The target was an archaeal LysR family transcriptional regulator, possibly just one domain of it.

Target sequence: MKLKPKFKLWLEMDGKPIIGEGKADLLMEIYETGSLSAAARNLNISYRHAHEMVSELNERCGMEIIATEVGGASGGGTRLTKKGRKLVESYLAMKDGLENWLESQTI

Starting nanobody, numbered sequentially along the chain: QVQLVESGGGLVQSGDSLRLSCTASGRIGDILSMGWYRQAPGKRRELVADIFFRSRARYADSVKGRFTISRDNTKDTVYLQMNSLKPEDTAVYYCNAEVSDDDEEYWGKGTQVTVSS

Backbone model:
Amino acid sequence: MKLKPKFKLWLEMDGKPIIGEGKADLLMEIYETGSLSAAARNLNISYRHAHEMVSELNERCGMEIIATEVGGASGGGTRLTKKGRKLVESYLAMKDGLENWLESQTI
Amino acid sequence: QVQLVESGGGLVQSGDSLRLSCTASGRIGDILSMGWYRQAPGKRRELVADIFFRSRARYADSVKGRFTISRDNTKDTVYLQMNSLKPEDTAVYYCNAEVSDDDEEYWGKGTQVTVSS
Repeated sequence: MKLKPKFKLWLEMDGKPIIGEGKADLLMEIYETGSLSAAARNLNISYRHAHEMVSELNERCGMEIIATEVGGASGGGTRLTKKGRKLVESYLAMKDGLENWLESQTI
Repeated sequence: QVQLVESGGGLVQSGDSLRLSCTASGRIGDILSMGWYRQAPGKRRELVADIFFRSRARYADSVKGRFTISRDNTKDTVYLQMNSLKPEDTAVYYCNAEVSDDDEEYWGKGTQVTVSS
């Protein structure tokens, strides 16, 4: 019998959860698509739920992690701010380090 | 404190290929992302491609399918393979890097790419 260990990772600030796998996935989809609605579709969540996640993230960080740009003829967009890129990069780097360590383990 | 050195620019004809490279030095090991921006005369600097942590890349719509960004995992070097070049790709191409422990963006001096018809 060969068991593979797993983990859940989230980052906190002042005792409050800031970002876990769900929010990290959303931020990466926003980075790649430039659209909250496209990101929500790609993750199979409602637009309302994605919007709540973004709003909560900005509020708990006390800064803009995600920004909306007013659009012209092609409509507006959604992007990660520089702080947002740093946040998700920190999360993914930690997750990758843990995954690599776990791959060397056997139960 | 990070220095970025670009190479690979030049004058080519429409349909040709070029490969740009950019090597970071100084604060090796803490670079979280690297990428390429370009600026044509009279235009704003625009993203061409970047690598967001090792395995994730994004591209401007105008270069998707023609350009490929890659990173050497053992070096602080990023490459931009530019295929099927068009006159509209003519610009100065700038390497960009972000590091984890400051708020500064680091930029190379730029390399000229000129595509004649």

Nothing was measured in a lab: every structure and every outcome below is a computed prediction.

## Tyrosine at position 53

The first replacement was F to Y at position 53, in the binder's CDR2 loop. The starting design could not be placed reliably on the target, so F53 had no known contacts. The change seemed to help predicted binding, and this variant became the best design so far.

Y53 lay against the target's E89, L92, A93 and D96, hydrogen bonding to D96 and to the backbone of L92 and A93. A slightly longer aromatic side chain probably suited this partly greasy, partly polar patch of helix.

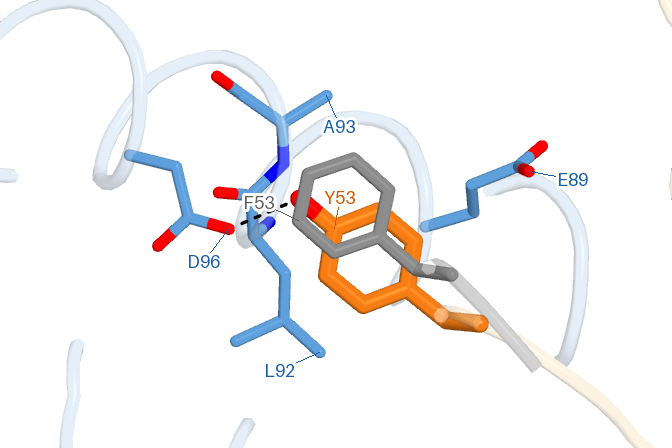
F to Y at position 53 beside the target's E89, L92, A93 and D96, with the old side chain gray, the new one orange and target residues blue. Throughout, dashed lines are the polar contacts of just the one model drawn; the description keeps to bonds found in a majority of the models.

## Phenylalanine at position 54

Next came R to F at position 54, also in CDR2, where the arginine formed a salt bridge with the target's D96. The predicted effect was a probable impairment.

The variant had no dependable pose. A neutral ring cannot pair with a carboxylate, so losing the salt bridge was the likely cost.

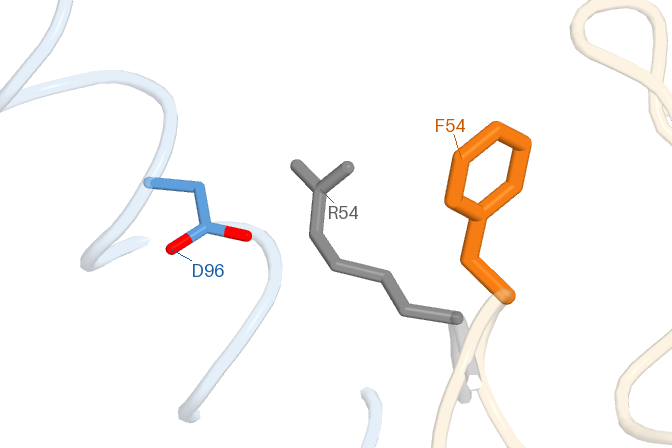
R to F at position 54, with the target's D96.

## Aspartate at position 54

R to D at position 54 replaced the same partner of the target's D96. This probably left the binder holding the target far less tightly, according to the prediction.

Again, no clear pose emerged. Aspartate put a negative charge near another, which may explain why it fared even worse than phenylalanine.

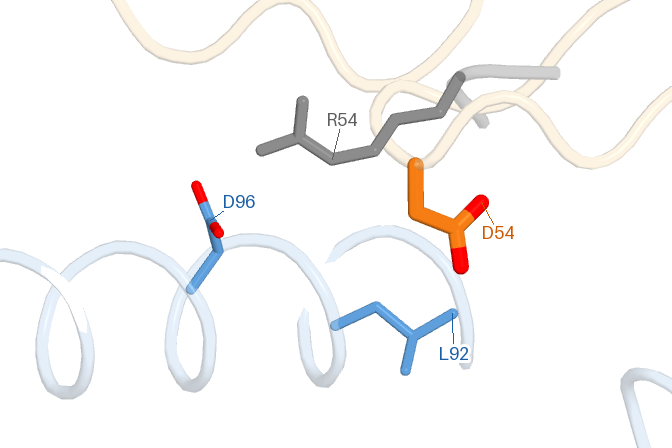
R to D at position 54, with the target's L92 and D96.

## Alanine at position 104

In CDR3, E to A at position 104 shortened a side chain that only grazed the target's K82. Built into the best design so far, the replacement preserved predicted binding.

A104 made no lasting contact, suggesting that the glutamate had contributed little. With nothing gained, the replacement was not kept.

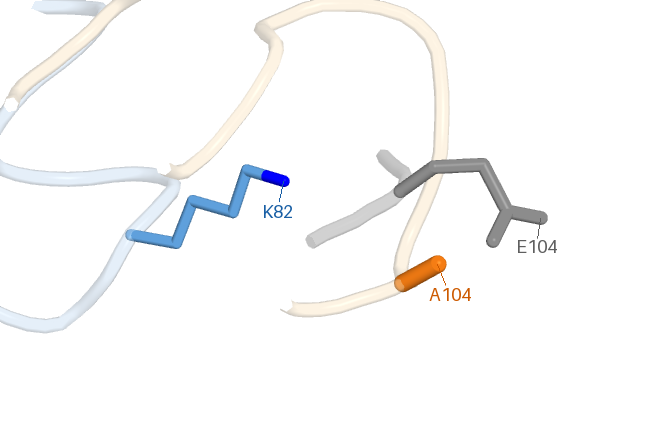
E to A at position 104, with the target's K82.

## Glutamate at position 53

Y to E at position 53 removed the ring resting on the target's E89, L92, A93 and D96, along with its hydrogen bonds. The change seemed to hurt predicted binding badly.

The binder no longer settled into a reliable position. Glutamate offered less surface to L92 and A93, and was probably repelled by the acidic E89 and D96.

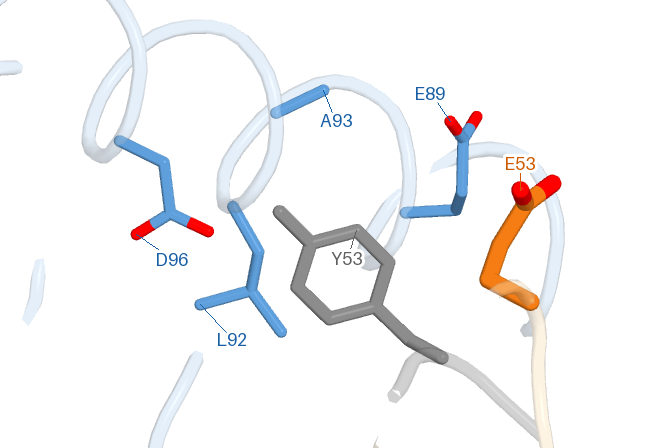
Y to E at position 53, with the target's E89, L92, A93 and D96.

## Lysine at position 100

S to K at position 100 changed a CDR3 residue whose only contact was a hydrogen bond from its backbone to the target's K86. The prediction was a probable improvement, making this the best design so far.

K100 kept that bond, packed against K86 and formed a salt bridge with the target's E89. Elsewhere, the binder's R58 came to rest on the target's E32. Lysine likely helped by bringing a positive charge within reach of E89.

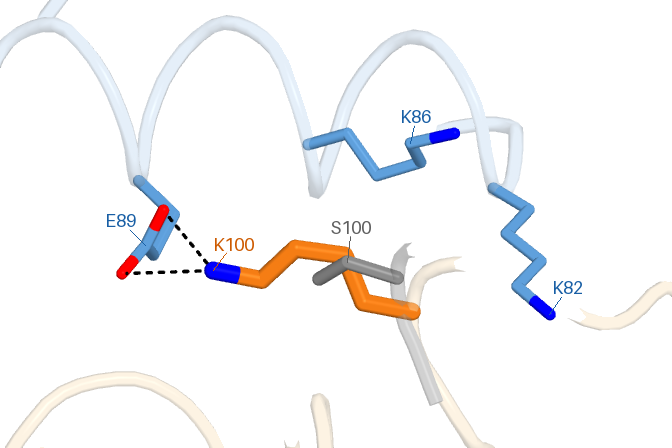
S to K at position 100, with the target's K82, K86 and E89.

## Tyrosine at position 52

F to Y at position 52 added a hydroxyl to a CDR2 ring nestled among the target's M28, Y31, R85, V88 and E89, with its backbone hydrogen bonded to Y31. In the prediction, this probably left the binder much more weakly attached.

No trustworthy pose remained. The site may have been too cramped for an extra atom, especially a polar one needing a partner.

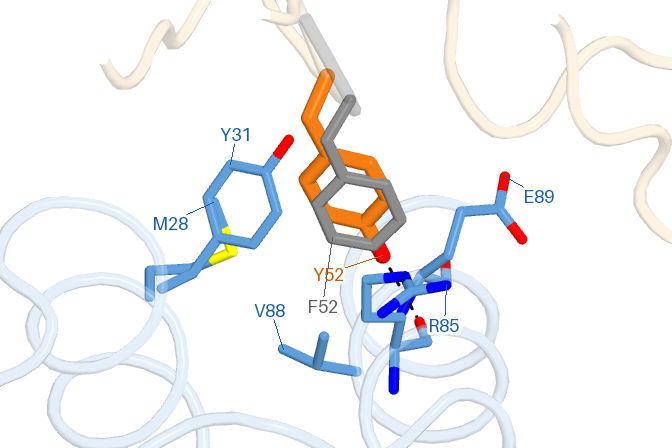
F to Y at position 52, with the target's M28, Y31, R85, V88 and E89.

## Aspartate at position 57

A to D at position 57 altered a CDR2 residue that just brushed the target's Y31 and E32. Introduced into the best design so far, it loosened predicted binding.

D57 made the same faint contacts. Although the binder's K100 gained packing on E89, its D50 lost a backbone hydrogen bond to Y31 and its R58 came away from E32. A larger side chain may have nudged the loop out of place.

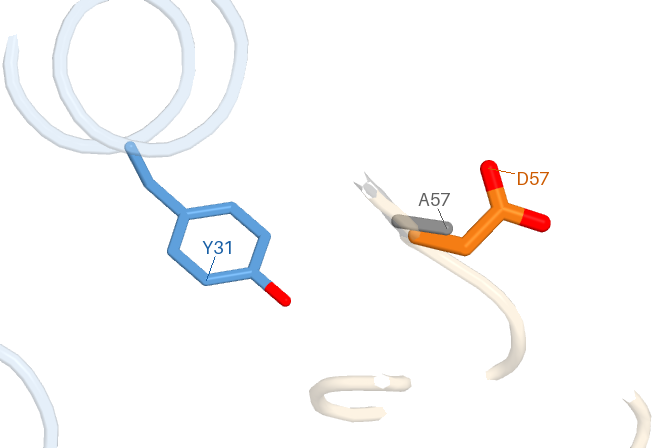
A to D at position 57, with the target's Y31.

## Asparagine at position 50

D to N at position 50 neutralized a CDR2 residue that leaned on the target's Y31 and hydrogen bonded to it through both backbone and side chain. The change seemed to do little to predicted binding, and D50 stayed.

N50 lost the packing but kept both hydrogen bonds, which apparently mattered more than the charge.

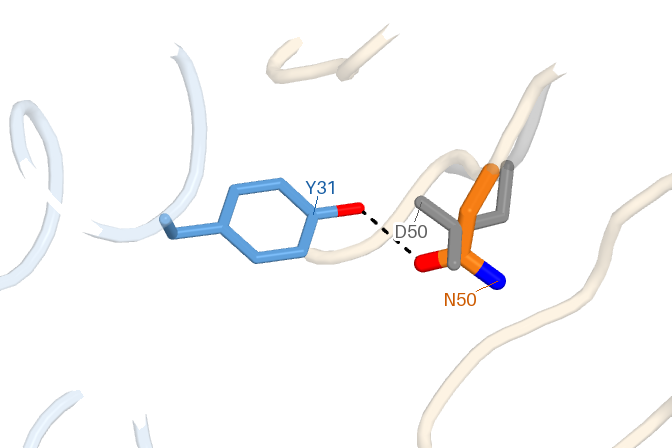
D to N at position 50, with the target's Y31.

## Tryptophan at position 53

Y to W at position 53 enlarged the ring that covered the target's E89, L92, A93 and D96 and hydrogen bonded to the last three. The computed result was a probable wash, so Y53 was retained.

W53 packed on E89, L92 and A93 without those hydrogen bonds, while the binder's R56 gained a salt bridge to the target's E29. That bridge or the broader ring may have compensated. Tyrosine's hydrogen bonds were evidently not the only way to use this patch.

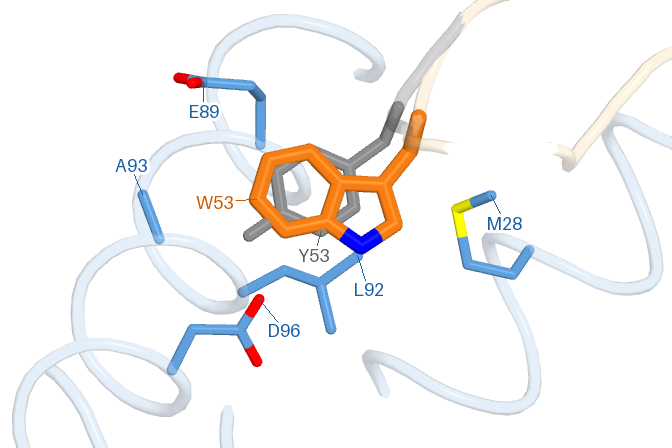
Y to W at position 53, with the target's M28, E89, L92, A93 and D96.

## Tryptophan at position 102

D to W at position 102 changed a CDR3 residue whose backbone hydrogen bonded to the target's K82. This probably left the modelled binder gripping less tightly.

W102 found no stable contact. Its bulk may have shifted the backbone away from K82 without supplying any packing in return.

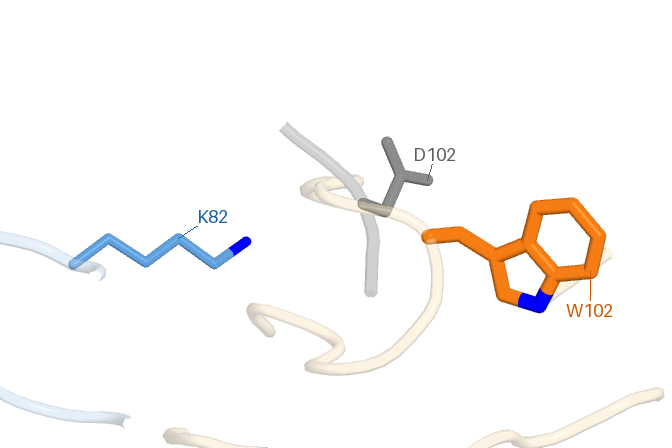
D to W at position 102, with the target's K82.

## Arginine at position 100

K to R at position 100 replaced the lysine that paired with the target's E89, packed on K86 and bonded to K86 through its backbone. Placed in the best design so far, arginine left predicted binding about the same, and K100 stayed.

R100 kept all those contacts and added hydrogen bonds to the target's S90 and K86 backbone. The extra bonds brought no clear benefit, suggesting that a long, positive side chain was what counted.

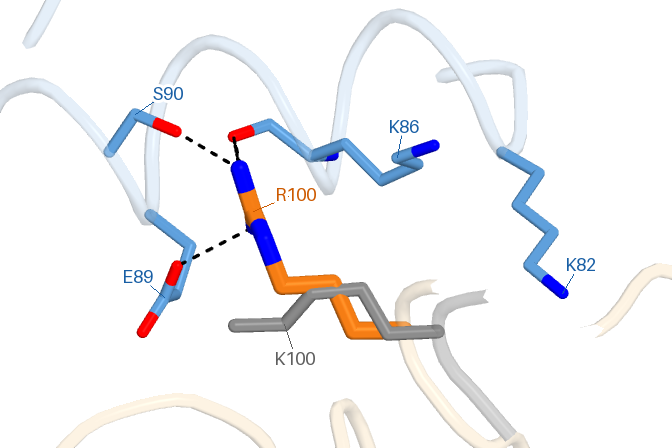
K to R at position 100, with the target's K82, K86, E89 and S90.

## Proline at position 103

D to P at position 103 affected a CDR3 residue in only glancing contact with the target's K82. The change seemed to hurt predicted binding.

P103 still skimmed K82, and the binder's D101 even gained a salt bridge to the target's K86. The contacts did not explain the decline, though proline may have constrained the loop awkwardly.

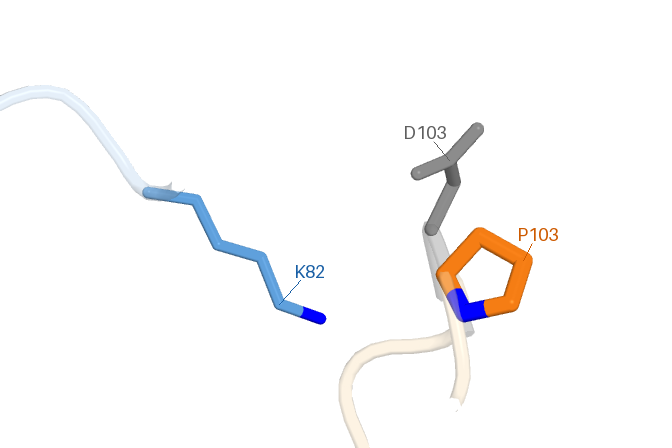
D to P at position 103, with the target's K82.

## Leucine at position 52

F to L at position 52 returned to the ring among the target's M28, Y31, R85, V88 and E89. The prediction was a probable improvement, and a large one, giving a new best design so far.

L52 kept the backbone hydrogen bond to Y31 and packed on M28, Y31 and R85, but no longer on V88 or E89. The binder's R56 gained a salt bridge to the target's E29. Given tyrosine's poor showing, space was probably limited here, and a smaller hydrophobic residue let the loop seat better.

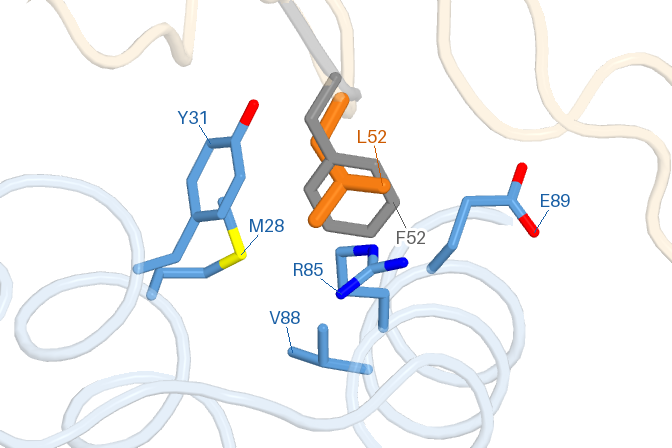
F to L at position 52, with the target's M28, Y31, R85, V88 and E89.

## Isoleucine at position 56

R to I at position 56 removed a CDR2 arginine that packed on the target's M28 and E32 and formed salt bridges with E29 and E32. Probably, this left the binder less tightly bound in the predicted complex.

I56 packed on M28, Y31, E32 and L92. The binder's L52 traded M28 for V88, and both D50 and L52 lost their backbone hydrogen bonds to Y31. Wider greasy contact apparently could not make up for the missing salt bridges and hydrogen bonds.

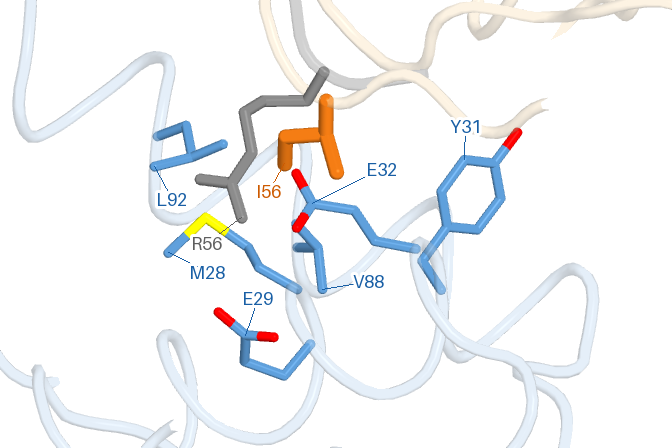
R to I at position 56, with the target's M28, E29, Y31, E32, V88 and L92.

## Threonine at position 57

A to T at position 57 revisited the alanine lightly touching the target's Y31 and E32. Added to the best design so far, the replacement sharply loosened predicted binding.

T57 touched them just as lightly, but the binder's D50 lost its backbone bond to Y31, and Y53 lost its bond to the L92 backbone and its packing on D96. As with aspartate, extra bulk here probably disturbed the rest of CDR2.

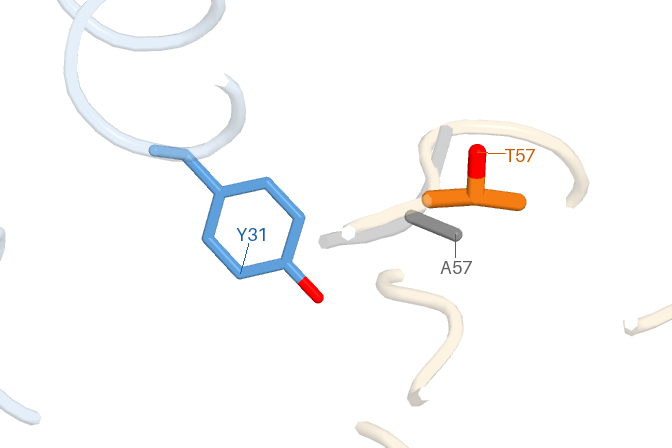
A to T at position 57, with the target's Y31.

## Isoleucine at position 34

M to I at position 34 changed a CDR1 residue with no consistent target contact. The change seemed to weaken predicted binding.

I34 made no consistent contact either, so the interface offered no explanation. A branched side chain might have altered packing within the nanobody itself.

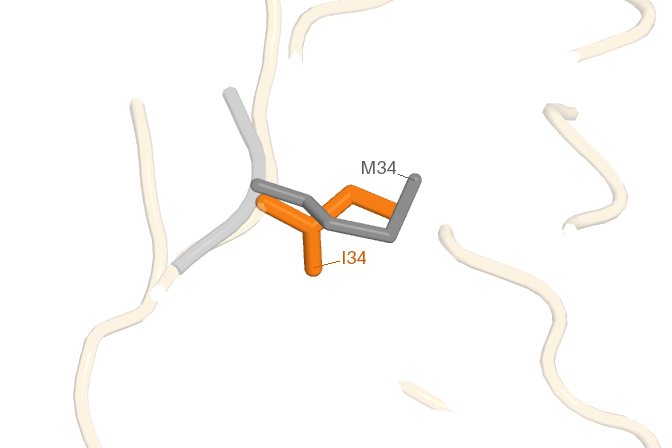
M to I at position 34, with no target residue close enough to draw.

## Proline at position 100

K to P at position 100 replaced the residue with a salt bridge to the target's E89 and a backbone hydrogen bond to K86. The computed outcome was a probable impairment, and a severe one.

The pose became uncertain. Serine had managed here without a charge, so proline likely did further damage by restricting the backbone that met K86.

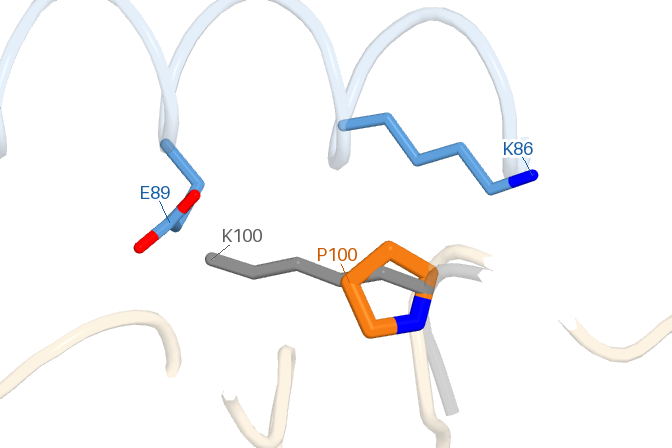
K to P at position 100, with the target's K86 and E89.

## Lysine at position 32

L to K at position 32 changed a CDR1 leucine packed against the target's K82, R85, K86 and E89. This probably left the binder with far weaker predicted binding.

The variant could not be positioned with confidence. Leucine had presumably rested on the greasy stems of those side chains, whereas lysine brought a positive charge into an already positive neighborhood.

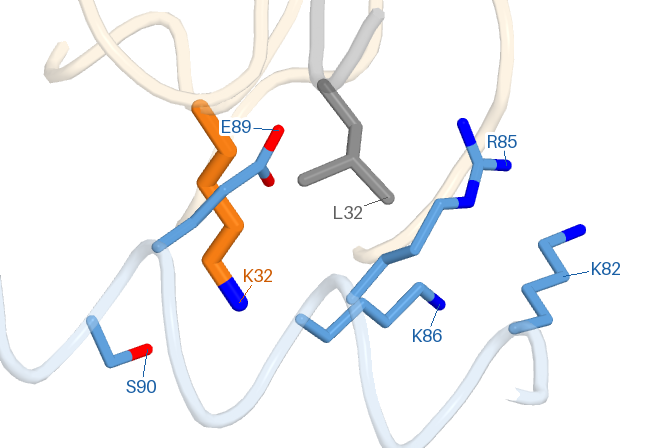
L to K at position 32, with the target's K82, R85, K86, E89 and S90.

## What this target wants

The best design overall carried F to Y at position 53, S to K at position 100 and F to L at position 52. Its predicted binding was far better than the start's, although the modelled interface was only moderately confident.

Final sequence: QVQLVESGGGLVQSGDSLRLSCTASGRIGDILSMGWYRQAPGKRRELVADILYRSRARYADSVKGRFTISRDNTKDTVYLQMNSLKPEDTAVYYCNAEVKDDDEEYWGKGTQVTVSS

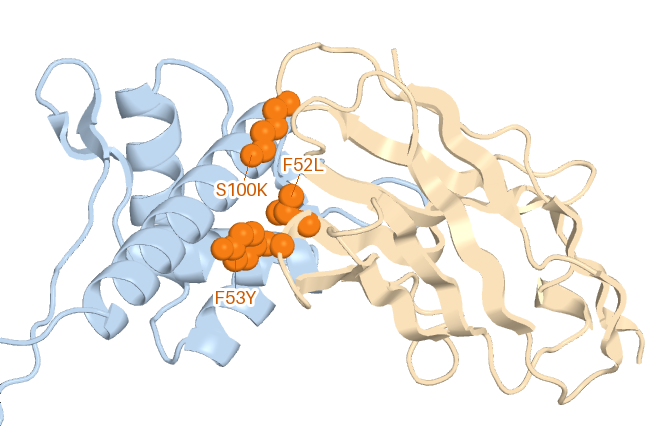
The final complex, with the target pale blue, the binder pale orange and the side chains that differ from the start as orange spheres.

The predictions favored a CDR2 fitted closely to the target's helices. That meant a compact hydrophobic residue at binder position 52 against the target's M28, Y31 and R85, tyrosine or tryptophan at 53 over L92 and A93, and aspartate or asparagine at 50 to hydrogen bond with Y31.

They also favored positive side chains facing the target's acids: the binder's R54 for D96, R56 for E29 and E32, and lysine or arginine at 100 for E89. The binder's L32 and the CDR3 backbone at 99, 100 and 102 held the stretch from the target's K82 to K86. The binder's R58 and E98 contributed contacts too, but were never varied.

The predictions argued against tyrosine at binder position 52, acids at 53 or 54, lysine at 32, tryptophan at 102 and proline at 100 or 103. They also favored leaving the binder's A57 and M34 alone, even though neither made much contact with the target.